The target is a STAS domain-containing protein from Sphingomonadales.

Target sequence (residues cited without a prefix): MADRLLVAPSTLTVRTVFTFANQILADIADSPSLELDLTECEELDLAALQVISAARSHAFDVGKTLTLSQPAQGALRSVLDRAGFTSDLSPADVDFWFHGEYPQ

Starting antibody Fv (heavy chain H:, light chain L:, each numbered sequentially): VH: QVQLVQSGPEVKKPGTSMKISCKASGFTSNNIDIQWVRQARGQRLEWIGWIDIGDGETNYAQKFQERVTITRDMSTSTAYMELSSLRSEDTAVYYCAALELTFLGFEYWGQGTLVTVSS VL: DIQMTQSPSSLSASVGDRVTITCRASQSPITILNWYQQKPGRAPKLLIYAASFLQSGVPSRFSGSGSGTDFTLTISSLQPEDFATYYCQQLYNNLYTFGQGTKLEIK

This is the structural model for those sequences.
């Protein structure tokens, strides 16, 4: 169970994503674990994927846990597929993006 | 497909202004940012700023904030970058580049516009 | 504005060599990091986005890695068409910053 939940806005694009990034950074600093809720996000682009990926790496580097509240679906799944994030998933990637179950 | 076509080269005197156009075509929506980047001969790429074609929102690099104005004409999908109080150090090739907000990176680039500032 | 430190500034190598170029961001560990290739007289070409993902049409000998503030572009077996200048680019707080470039020359 995550100590903190951060809810993403409905739009995560290059224009809006760094407000979200700064919130992630602050919450990682304040908690041993952070959960990101992207379920209300209707529009996101590759900038969103890059920020989430960078946040995942940062959390790992500072000994904190970063997770998604739900396995990737909807808009998030669509952008992951189009961006090629799903073409060669490691087990750790499947755990992070899909909670261990990548549907084929 | 997506194209960015820039206006032609300019020769300007110090203290004047220049304005470059960048016409975007082939995009599926107005959900794009037009980026402006310059490169002086033998120098690094230098980001100037961007404009959202759809709503006209802009963001400028601090170095240029006092002298740059980026505008757009949504009906022609054209962005404009104006740089005032020109100096010889502003001599460079100026590029526009596009970021679709559903994709990222500077995937599409204009052909570049050489601006020469000399007395 | 964020400063990007890119090294080396120039590099001589032979066809077939493995080449490594590094880029360091000066501020935030949560940023967007891209890599570009530029040949003389041409606009830059996007190679790598999201630190490690290859842009469509980019050969698999190119790879990117790194996280936080330190990032690496690797060319596993240098080809004649790879002699160019390489730039990293960080996007943070809606600001884009290019590194100063690494000129890769034939030895």
């Amino acid at each position: 169970m995550a100590d903190r939940l951060l809810v993403a806005p409905s739009t995560l694009t290059v224009r809006t994503v760094f407000t979200f990034a700064n919130q992630i950074l602050a919450d990682i600093a304040d908690s041993p674990s952070l959960e990101l809720d992207l379920t209300e996000c209707e529009e996101l682009d590759l900038a969103a994927l890059q920020v989430i990926s960078a946040a995942r790496s940062h959390a790992f580097d500072v000994g904190k846990t970063l997770t998604l509240s739900q396995p990737a679906q909807g808009a998030l799944r669509s952008v992951l597929d189009r961006a090629g994030f799903t073409s060669d998933l490691s087990p750790a990637d499947v755990d992070f993006w899909f909670h261990g179950e990548y549907p084929q | 497909q997506v194209q960015l076509v820039q206006s032609g080269p300019e020769v300007k005197k110090p203290g004047t202004s220049m304005k470059i156009s960048c016409k975007a075509s082939g995009f599926t929506s107005n959900n794009i940012d037009i980026q402006w980047v310059r490169q002086a001969r033998g120098q690094r790429l230098e980001w100037i700023g961007w404009i959202d074609i759809g709503d006209g929102e802009t963001n400028y690099a601090q170095k240029f904030q006092e002298r740059v104005t980026i505008t757009r004409d949504m009906s022609t999908s054209t962005a404009y970058m104006e740089l005032s109080s020109l100096r010889s150090e502003d001599t460079a090739v100026y590029y526009c580049a596009a970021l679709e907000l559903t994709f990222l990176g500077f995937e599409y680039w204009g052909q570049g516009t050489l601006v020469t500032v000399s007395s | 504005d964020i400063q990007m430190t890119q090294s080396p500034s120039s590099l001589s190598a032979s066809v077939g060599d493995r080449v490594t170029i590094t880029c360091r961001a000066s501020q935030s560990p949560i940023t967007i990091l891209n890599w570009y290739q530029q040949k003389p007289g041409r606009a830059p070409k996007l190679l790598i986005y999201a630190a490690s993902f290859l842009q469509s049409g980019v050969p698999s000998r190119f790879s990117g890695s790194g996280s936080g503030t330190d990032f690496t572009l690797t060319i596993s077996s240098l080809q004649p068409e790879d002699f160019a200048t390489y730039y990293c680019q960080q996007l943070y707080n809606n600001l884009y910053t290019f590194g100063q470039g690494t000129k890769l020359e034939i030895k």

Nothing here is measured at the bench; all structures and binding outcomes are computed predictions.

The first mutant is H:L104S, in CDR-H3, where the leucine rests against A47. The mutation likely favors complex formation, and the mutant becomes the incumbent, the design that further mutations build on. Serine still meets A47, while H:E57 stops packing against R15 and L:S67 loses its hydrogen bond to D61. A small side chain seems sufficient here, but the contacts do not explain the gain.

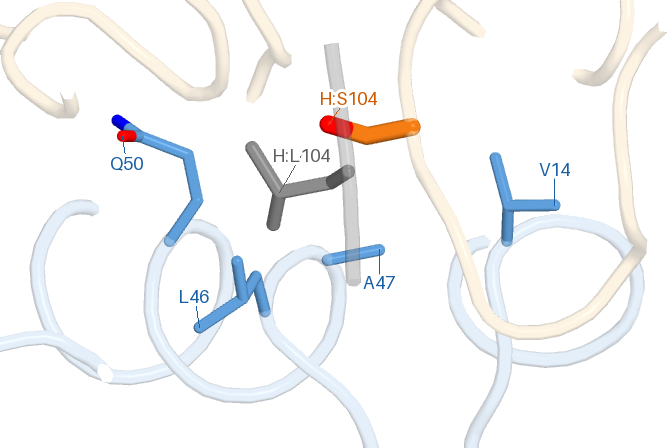
H:L104S beside V14, L46, A47 and Q50, with the old side chain gray, the new one orange and target residues blue. Each close-up shows one of several predicted models, with close polar atoms joined by dashes; only those that persist from model to model count as bonds in the text.

L:T31Y+L:I32A changes two CDR-L1 neighbors. The threonine grazes F18, Q50 and A54, and the isoleucine sits among F18, A47, Q50 and V51. Note: the pair is expected to weaken the complex greatly, so the incumbent stays. The mutant cannot be placed reliably on the target. Alanine probably leaves a hydrophobic cavity, though the bulky tyrosine may also interfere.

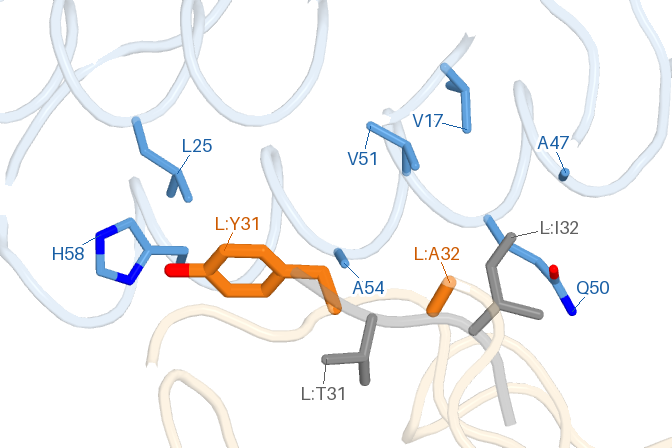
L:T31Y+L:I32A with V17, L25, A47, Q50, V51, A54 and H58.

H:F103Y+L:I30G+L:N94R spans three loops. H:F103 brushes V14 and D45, L:N94 brushes V14, R15 and F18, and L:I30 nestles among A21, I24, L25, V51, A54 and A55. Under these mutations, predicted affinity moves sharply downward, and none is kept. No trustworthy structure emerges. Stripping the side chain from L:I30 is a plausible cause, but it is not tested alone.

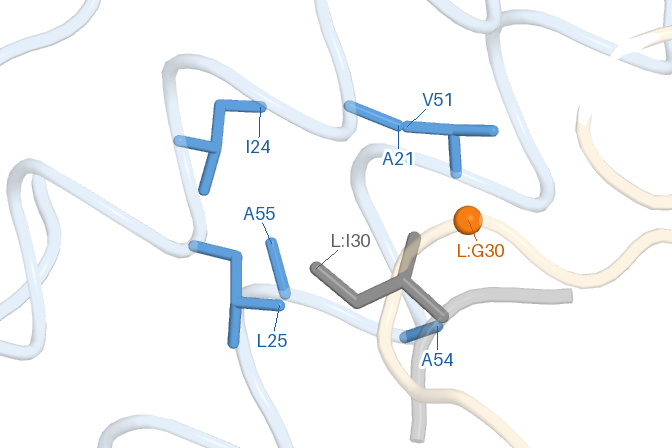
L:I30G with A21, I24, L25, V51, A54 and A55.

L:N94G removes the CDR-L3 side chain that lightly touches V14, R15 and F18. In the model, this variant looks like a worse binder than the incumbent. Glycine retains only a faint contact with F18, and H:S104 comes away from A47. The asparagine may help shape a loop that glycine makes too flexible.

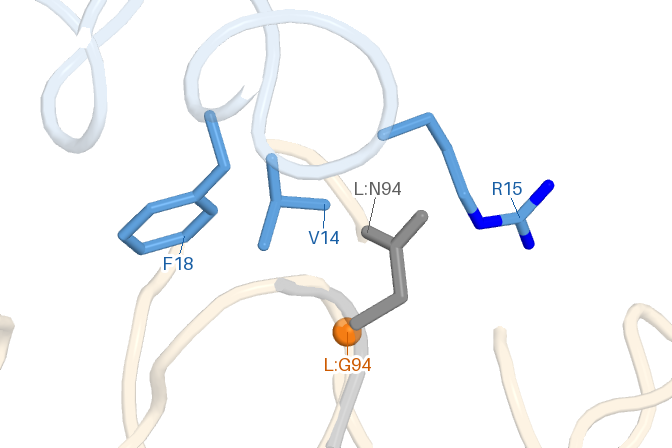
L:N94G near V14, R15 and F18.

In H:S104R+L:T31I+L:L91V, the outgoing serine lies against A47, the threonine skims F18, Q50 and A54, and the leucine presses on F18. The computed effect on binding is neutral, and the incumbent is retained. Arginine just reaches L46, isoleucine and valine keep their predecessors' contacts, and H:F103 settles against V14 and A47. Gains and losses may cancel.

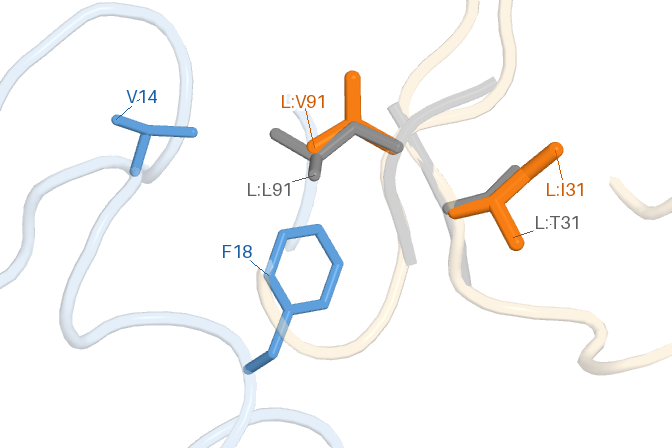
L:T31I+L:L91V with V14 and F18.

H:F106R+L:T31I replaces a CDR-H3 phenylalanine that has no lasting target contact, along with the threonine bordering F18, Q50 and A54. It would seem that the pair leaves predicted affinity higher, and this mutant becomes the incumbent. Arginine makes no steady contact either, and isoleucine only grazes F18 and Q50. Elsewhere, H:F103 gains V79 and R82 and L:A50 gains L46, while H:L99 leaves V14 and H:S104 leaves A47. The benefit may be indirect, through loop positioning, and cannot be assigned to either mutation.

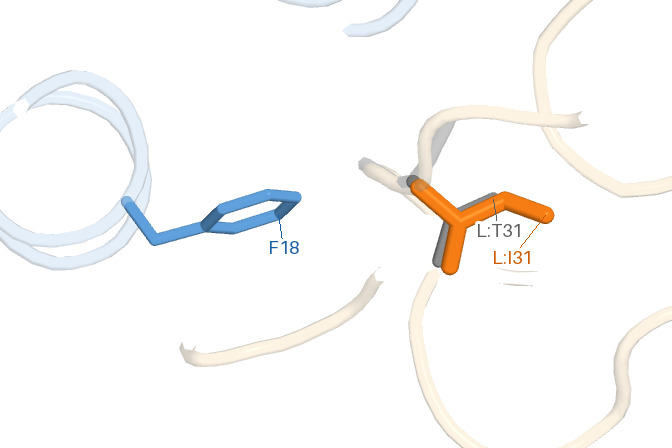
L:T31I beside F18.

H:L99F+H:E107L+L:L95I alters three residues in CDR-H3 and CDR-L3, none in steady contact with the target. The combination likely favors complex formation, and all three mutations join the incumbent. The new phenylalanine brushes V14 and R15, and the other two still make no lasting contact. So little changes at these positions that the reason is unclear; better internal support for the loops is one possibility.

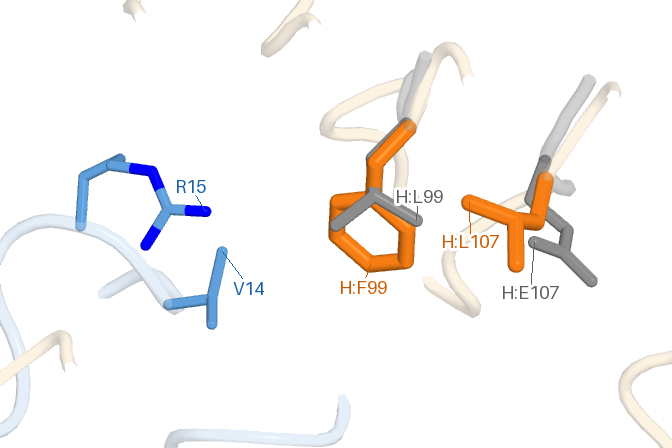
H:L99F+H:E107L with V14 and R15.

Next is L:I31L+L:N94F. L:I31 has a backbone hydrogen bond with Q50, and L:N94 lies at the edge of V14, R15 and F18. Note: this pair is expected to weaken the complex, and it is dropped. Leucine preserves the bond, phenylalanine packs against R15, and L:Y92 gains a hydrogen bond to N22. These added contacts do not account for the loss, although L:N94G also suggests that asparagine suits its loop.

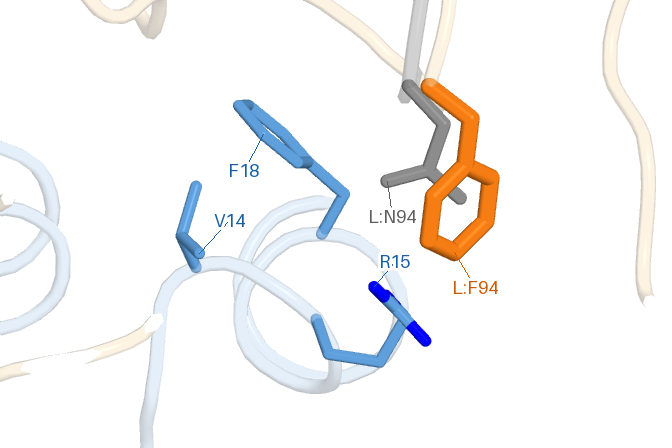
L:N94F near V14, R15 and F18.

L:P29Q+L:I31S puts polar side chains in place of the proline resting on L25 and H58 and the isoleucine bonded to Q50. Under these mutations, modelled affinity falls steeply, so the incumbent stands. Glutamine only skims A54 and H58, and serine skims F18, Q50 and A54 without the backbone bond. CDR-L1 probably loses both nonpolar packing and the rigidity that proline supplies.

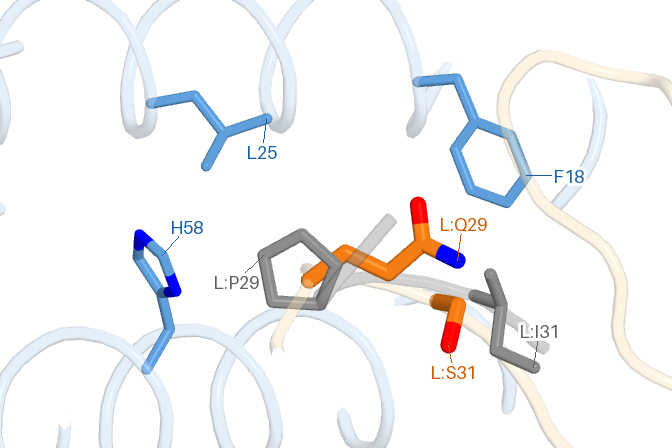
L:P29Q+L:I31S with F18, L25 and H58.

L:P29A+L:I30F changes the same proline, on L25 and H58, and the isoleucine contacting A21, L25, V51, A54 and A55. The variant is predicted to be a worse binder than the incumbent. Alanine hardly reaches L25, while phenylalanine picks up I24 and H58 but gives up V51. The flat ring may fit between the target helices less well than a branched chain, and losing proline may cost something too.

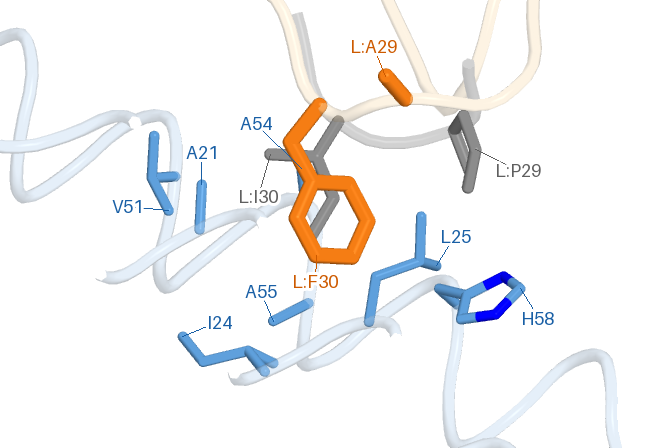
L:P29A+L:I30F with A21, I24, L25, V51, A54, A55 and H58.

H:F103Y+L:I30F+L:L33M revisits that isoleucine and its helical patch with proline intact. H:F103 now lies against L46, V79, R82 and A83 and shares a backbone-to-backbone hydrogen bond with L46, while L:L33 grazes Q50. The predicted effect on binding is detrimental, and the set is discarded. Tyrosine keeps the L46 bond but trades A83 packing for hydrogen bonds to the R82 and A83 backbone. Methionine still grazes Q50, and L:Y92 bonds to N22. L:F30 again misses V51, making it a suspect, though it is never isolated.

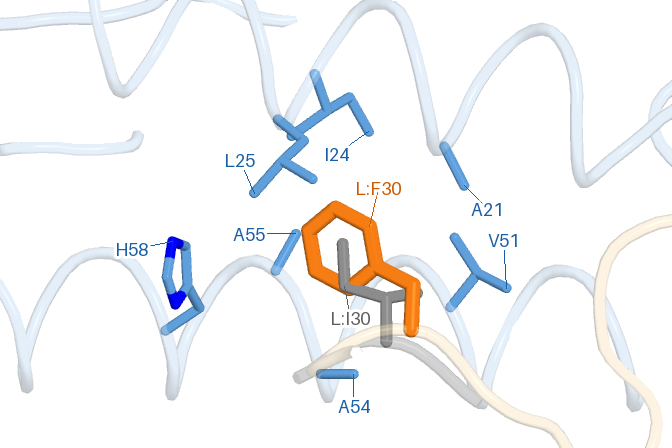
L:I30F among A21, I24, L25, V51, A54, A55 and H58.

L:F53L replaces the CDR-L2 ring that covers L46 and A83. It would seem that this leaves computed affinity lower, so phenylalanine stays. The binder shifts, and leucine meets F85 instead. H:F103 loses its bond and packing with L46, and H:L101 leaves R15. New contacts, including H:F99 on L46 and an H:E57 salt bridge to R15, apparently do not compensate. The ring probably helps seat the binder around L46.

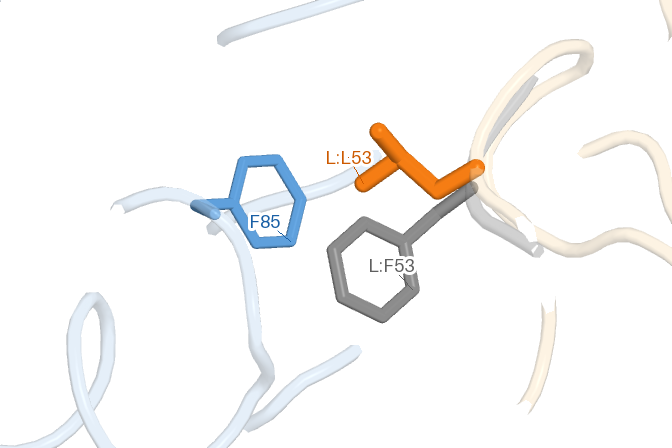
L:F53L near F85, with the old binder overlaid on the new pose.

In H:L101F+H:F103S+L:N94I, the leucine starts against R15, the phenylalanine against L46, V79, R82 and A83, and the asparagine near V14, R15 and F18. The set likely disfavors complex formation strongly and is not kept. In a shifted pose, H:F101 takes over the L46 backbone bond and contacts V14, D45, L46 and A47. Serine merely brushes R82, and isoleucine stays peripheral. L:I30 loses A21, V51 and A54, suggesting that relocating the ring unseats CDR-L1.

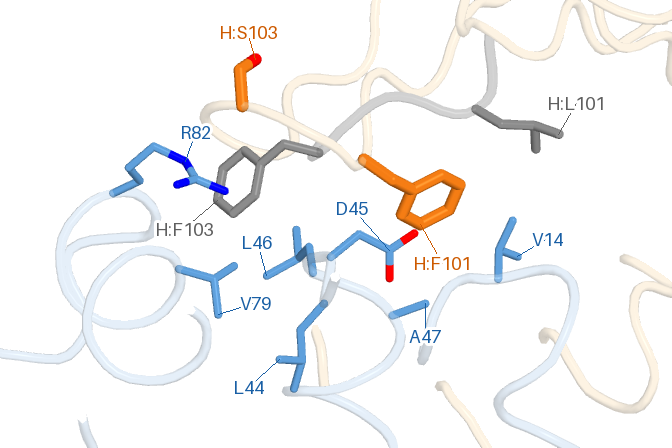
H:L101F+H:F103S with V14, L44, D45, L46, A47, V79 and R82.

L:F53E+L:N93S exchanges the ring on L46 and A83 and the asparagine hydrogen-bonded to N22. Note: the pair is expected to weaken the complex severely, leaving the incumbent in place. The binder moves, glutamate lies against F85, and serine only grazes F18. The backbone bonds with L46 and Q50 disappear, though polar contacts form elsewhere. A carboxylate is probably ill suited to this nonpolar patch, and serine may be too short to reach N22.

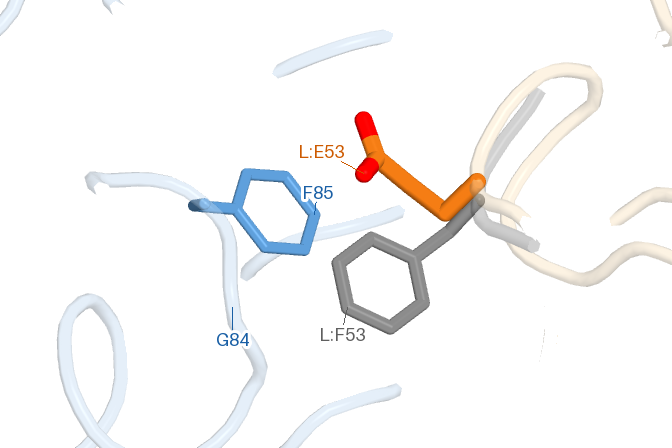
L:F53E near G84 and F85, with the old binder overlaid on the new pose.

L:L33Q puts an amide where leucine makes marginal contact with Q50. Under this mutation, predicted affinity does not move appreciably, and the incumbent keeps leucine. The new residue forms a backbone hydrogen bond with Q50. Such a bond may only repay the cost of removing water from its partners.

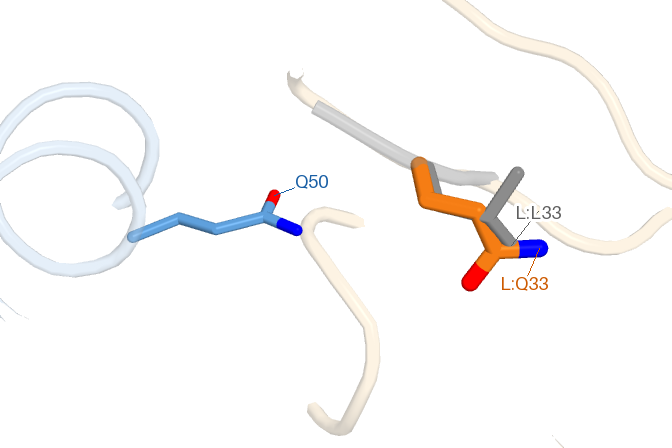
L:L33Q beside Q50.

L:A50G deletes the CDR-L2 methyl group tucked against L46 and Q50. In the model, the variant looks like a far worse binder than the incumbent. Glycine scarcely touches Q50, H:F103 loses its bond and packing with L46, and H:L101 leaves R15. H:E57 gains a salt bridge to R15, and L:F53 reaches F85. The methyl probably fills a small space that organizes the surrounding interface, and glycine may also loosen the loop.

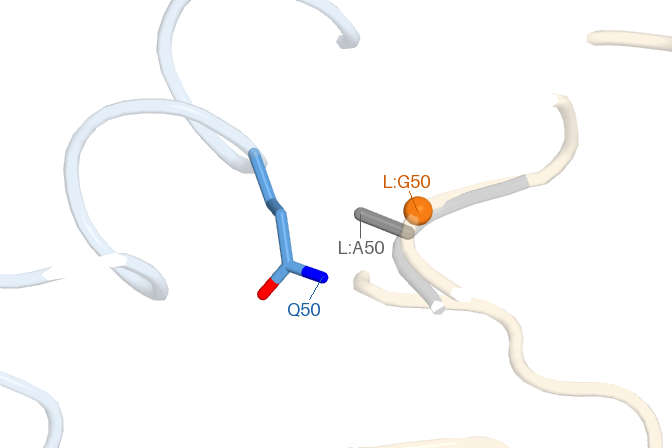
L:A50G beside Q50, with the old binder overlaid on the new pose.

H:F99Y adds a hydroxyl to the ring that skims V14 and R15. The modelled effect on binding is detrimental, so phenylalanine remains. Tyrosine packs against V14 and L46, but H:L101 loses R15 and L:I30 loses A21. Making room for the hydroxyl may disturb more useful contacts on both chains.

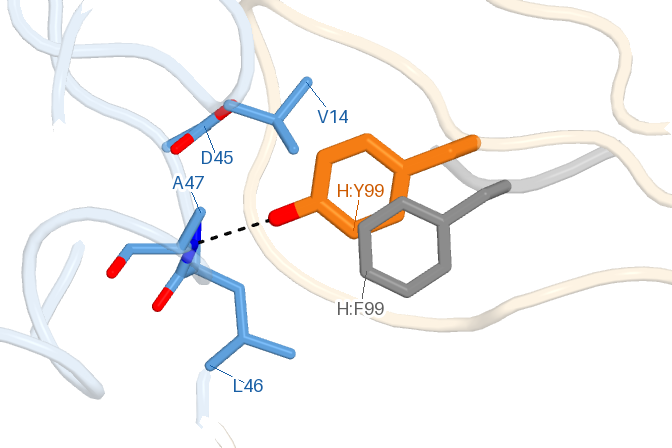
H:F99Y with V14, D45, L46 and A47.

H:T102K+L:Y96R introduces positive charges where threonine grazes D45 and tyrosine grazes R15. It would seem that the pair leaves predicted affinity much lower, and neither mutation is kept. Lysine ends up close to R15, and the new arginine finds no steady target partner. R15 exchanges its salt bridge with H:D33 for ones with H:D55 and H:E57, and H:F103 loses its L46 bond. Charge repulsion at R15 is a likely contributor.

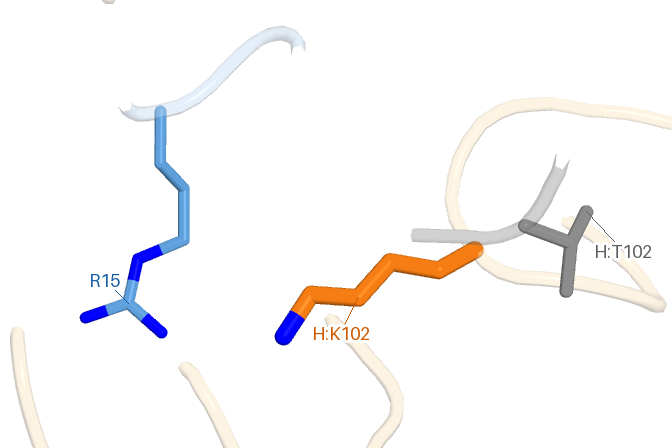
H:T102K beside R15.

The best design overall carries H:L99F+H:L104S+H:F106R+H:E107L+L:T31I+L:L95I. It is predicted to bind far better than the starting Fv, with a confidently modelled interface.

Final sequence: VH: QVQLVQSGPEVKKPGTSMKISCKASGFTSNNIDIQWVRQARGQRLEWIGWIDIGDGETNYAQKFQERVTITRDMSTSTAYMELSSLRSEDTAVYYCAAFELTFSGRLYWGQGTLVTVSS VL: DIQMTQSPSSLSASVGDRVTITCRASQSPIIILNWYQQKPGRAPKLLIYAASFLQSGVPSRFSGSGSGTDFTLTISSLQPEDFATYYCQQLYNNIYTFGQGTKLEIK

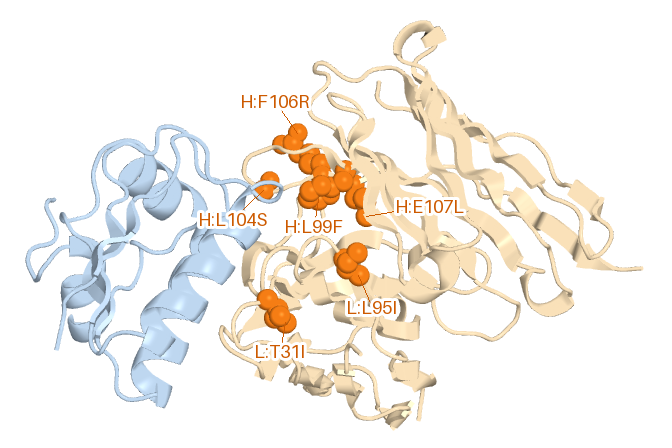
The final complex, with the target pale blue, the binder pale orange and side chains that differ from the start as orange spheres.

The predictions favor a binder that covers this target's helices with closely fitted nonpolar side chains. In CDR-L1, that means proline at L:29 against L25 and H58, and isoleucines at L:30 and L:32, both reaching V51. Around L46, they favor the methyl of L:A50 and the rings of L:F53 and H:F103, with L:Y49 alongside. H:F103 also bonds to the L46 backbone and reaches V79, R82 and A83.

In the final model, L:L91 and L:Y92 cover F18, and hydrogen bonds link L:N93 to N22, L:I31 to Q50 and L:S67 to S57. R15 pairs with the acidic H:D33 and is flanked by H:W50 and H:L101.

The predicted gains come from the margins of this interface, mostly in CDR-H3, with the central side chains left intact. Single mutants argue against glycine at L:50 or L:94, leucine at L:53 and tyrosine at H:99. Combined mutants argue, less directly, against shrinking L:I30, L:I32 or H:F103, enlarging L:I30, replacing L:P29, charging L:53 and placing positive charge near R15. An extra hydrogen bond or salt bridge is generally not favored when it comes at the expense of this packing.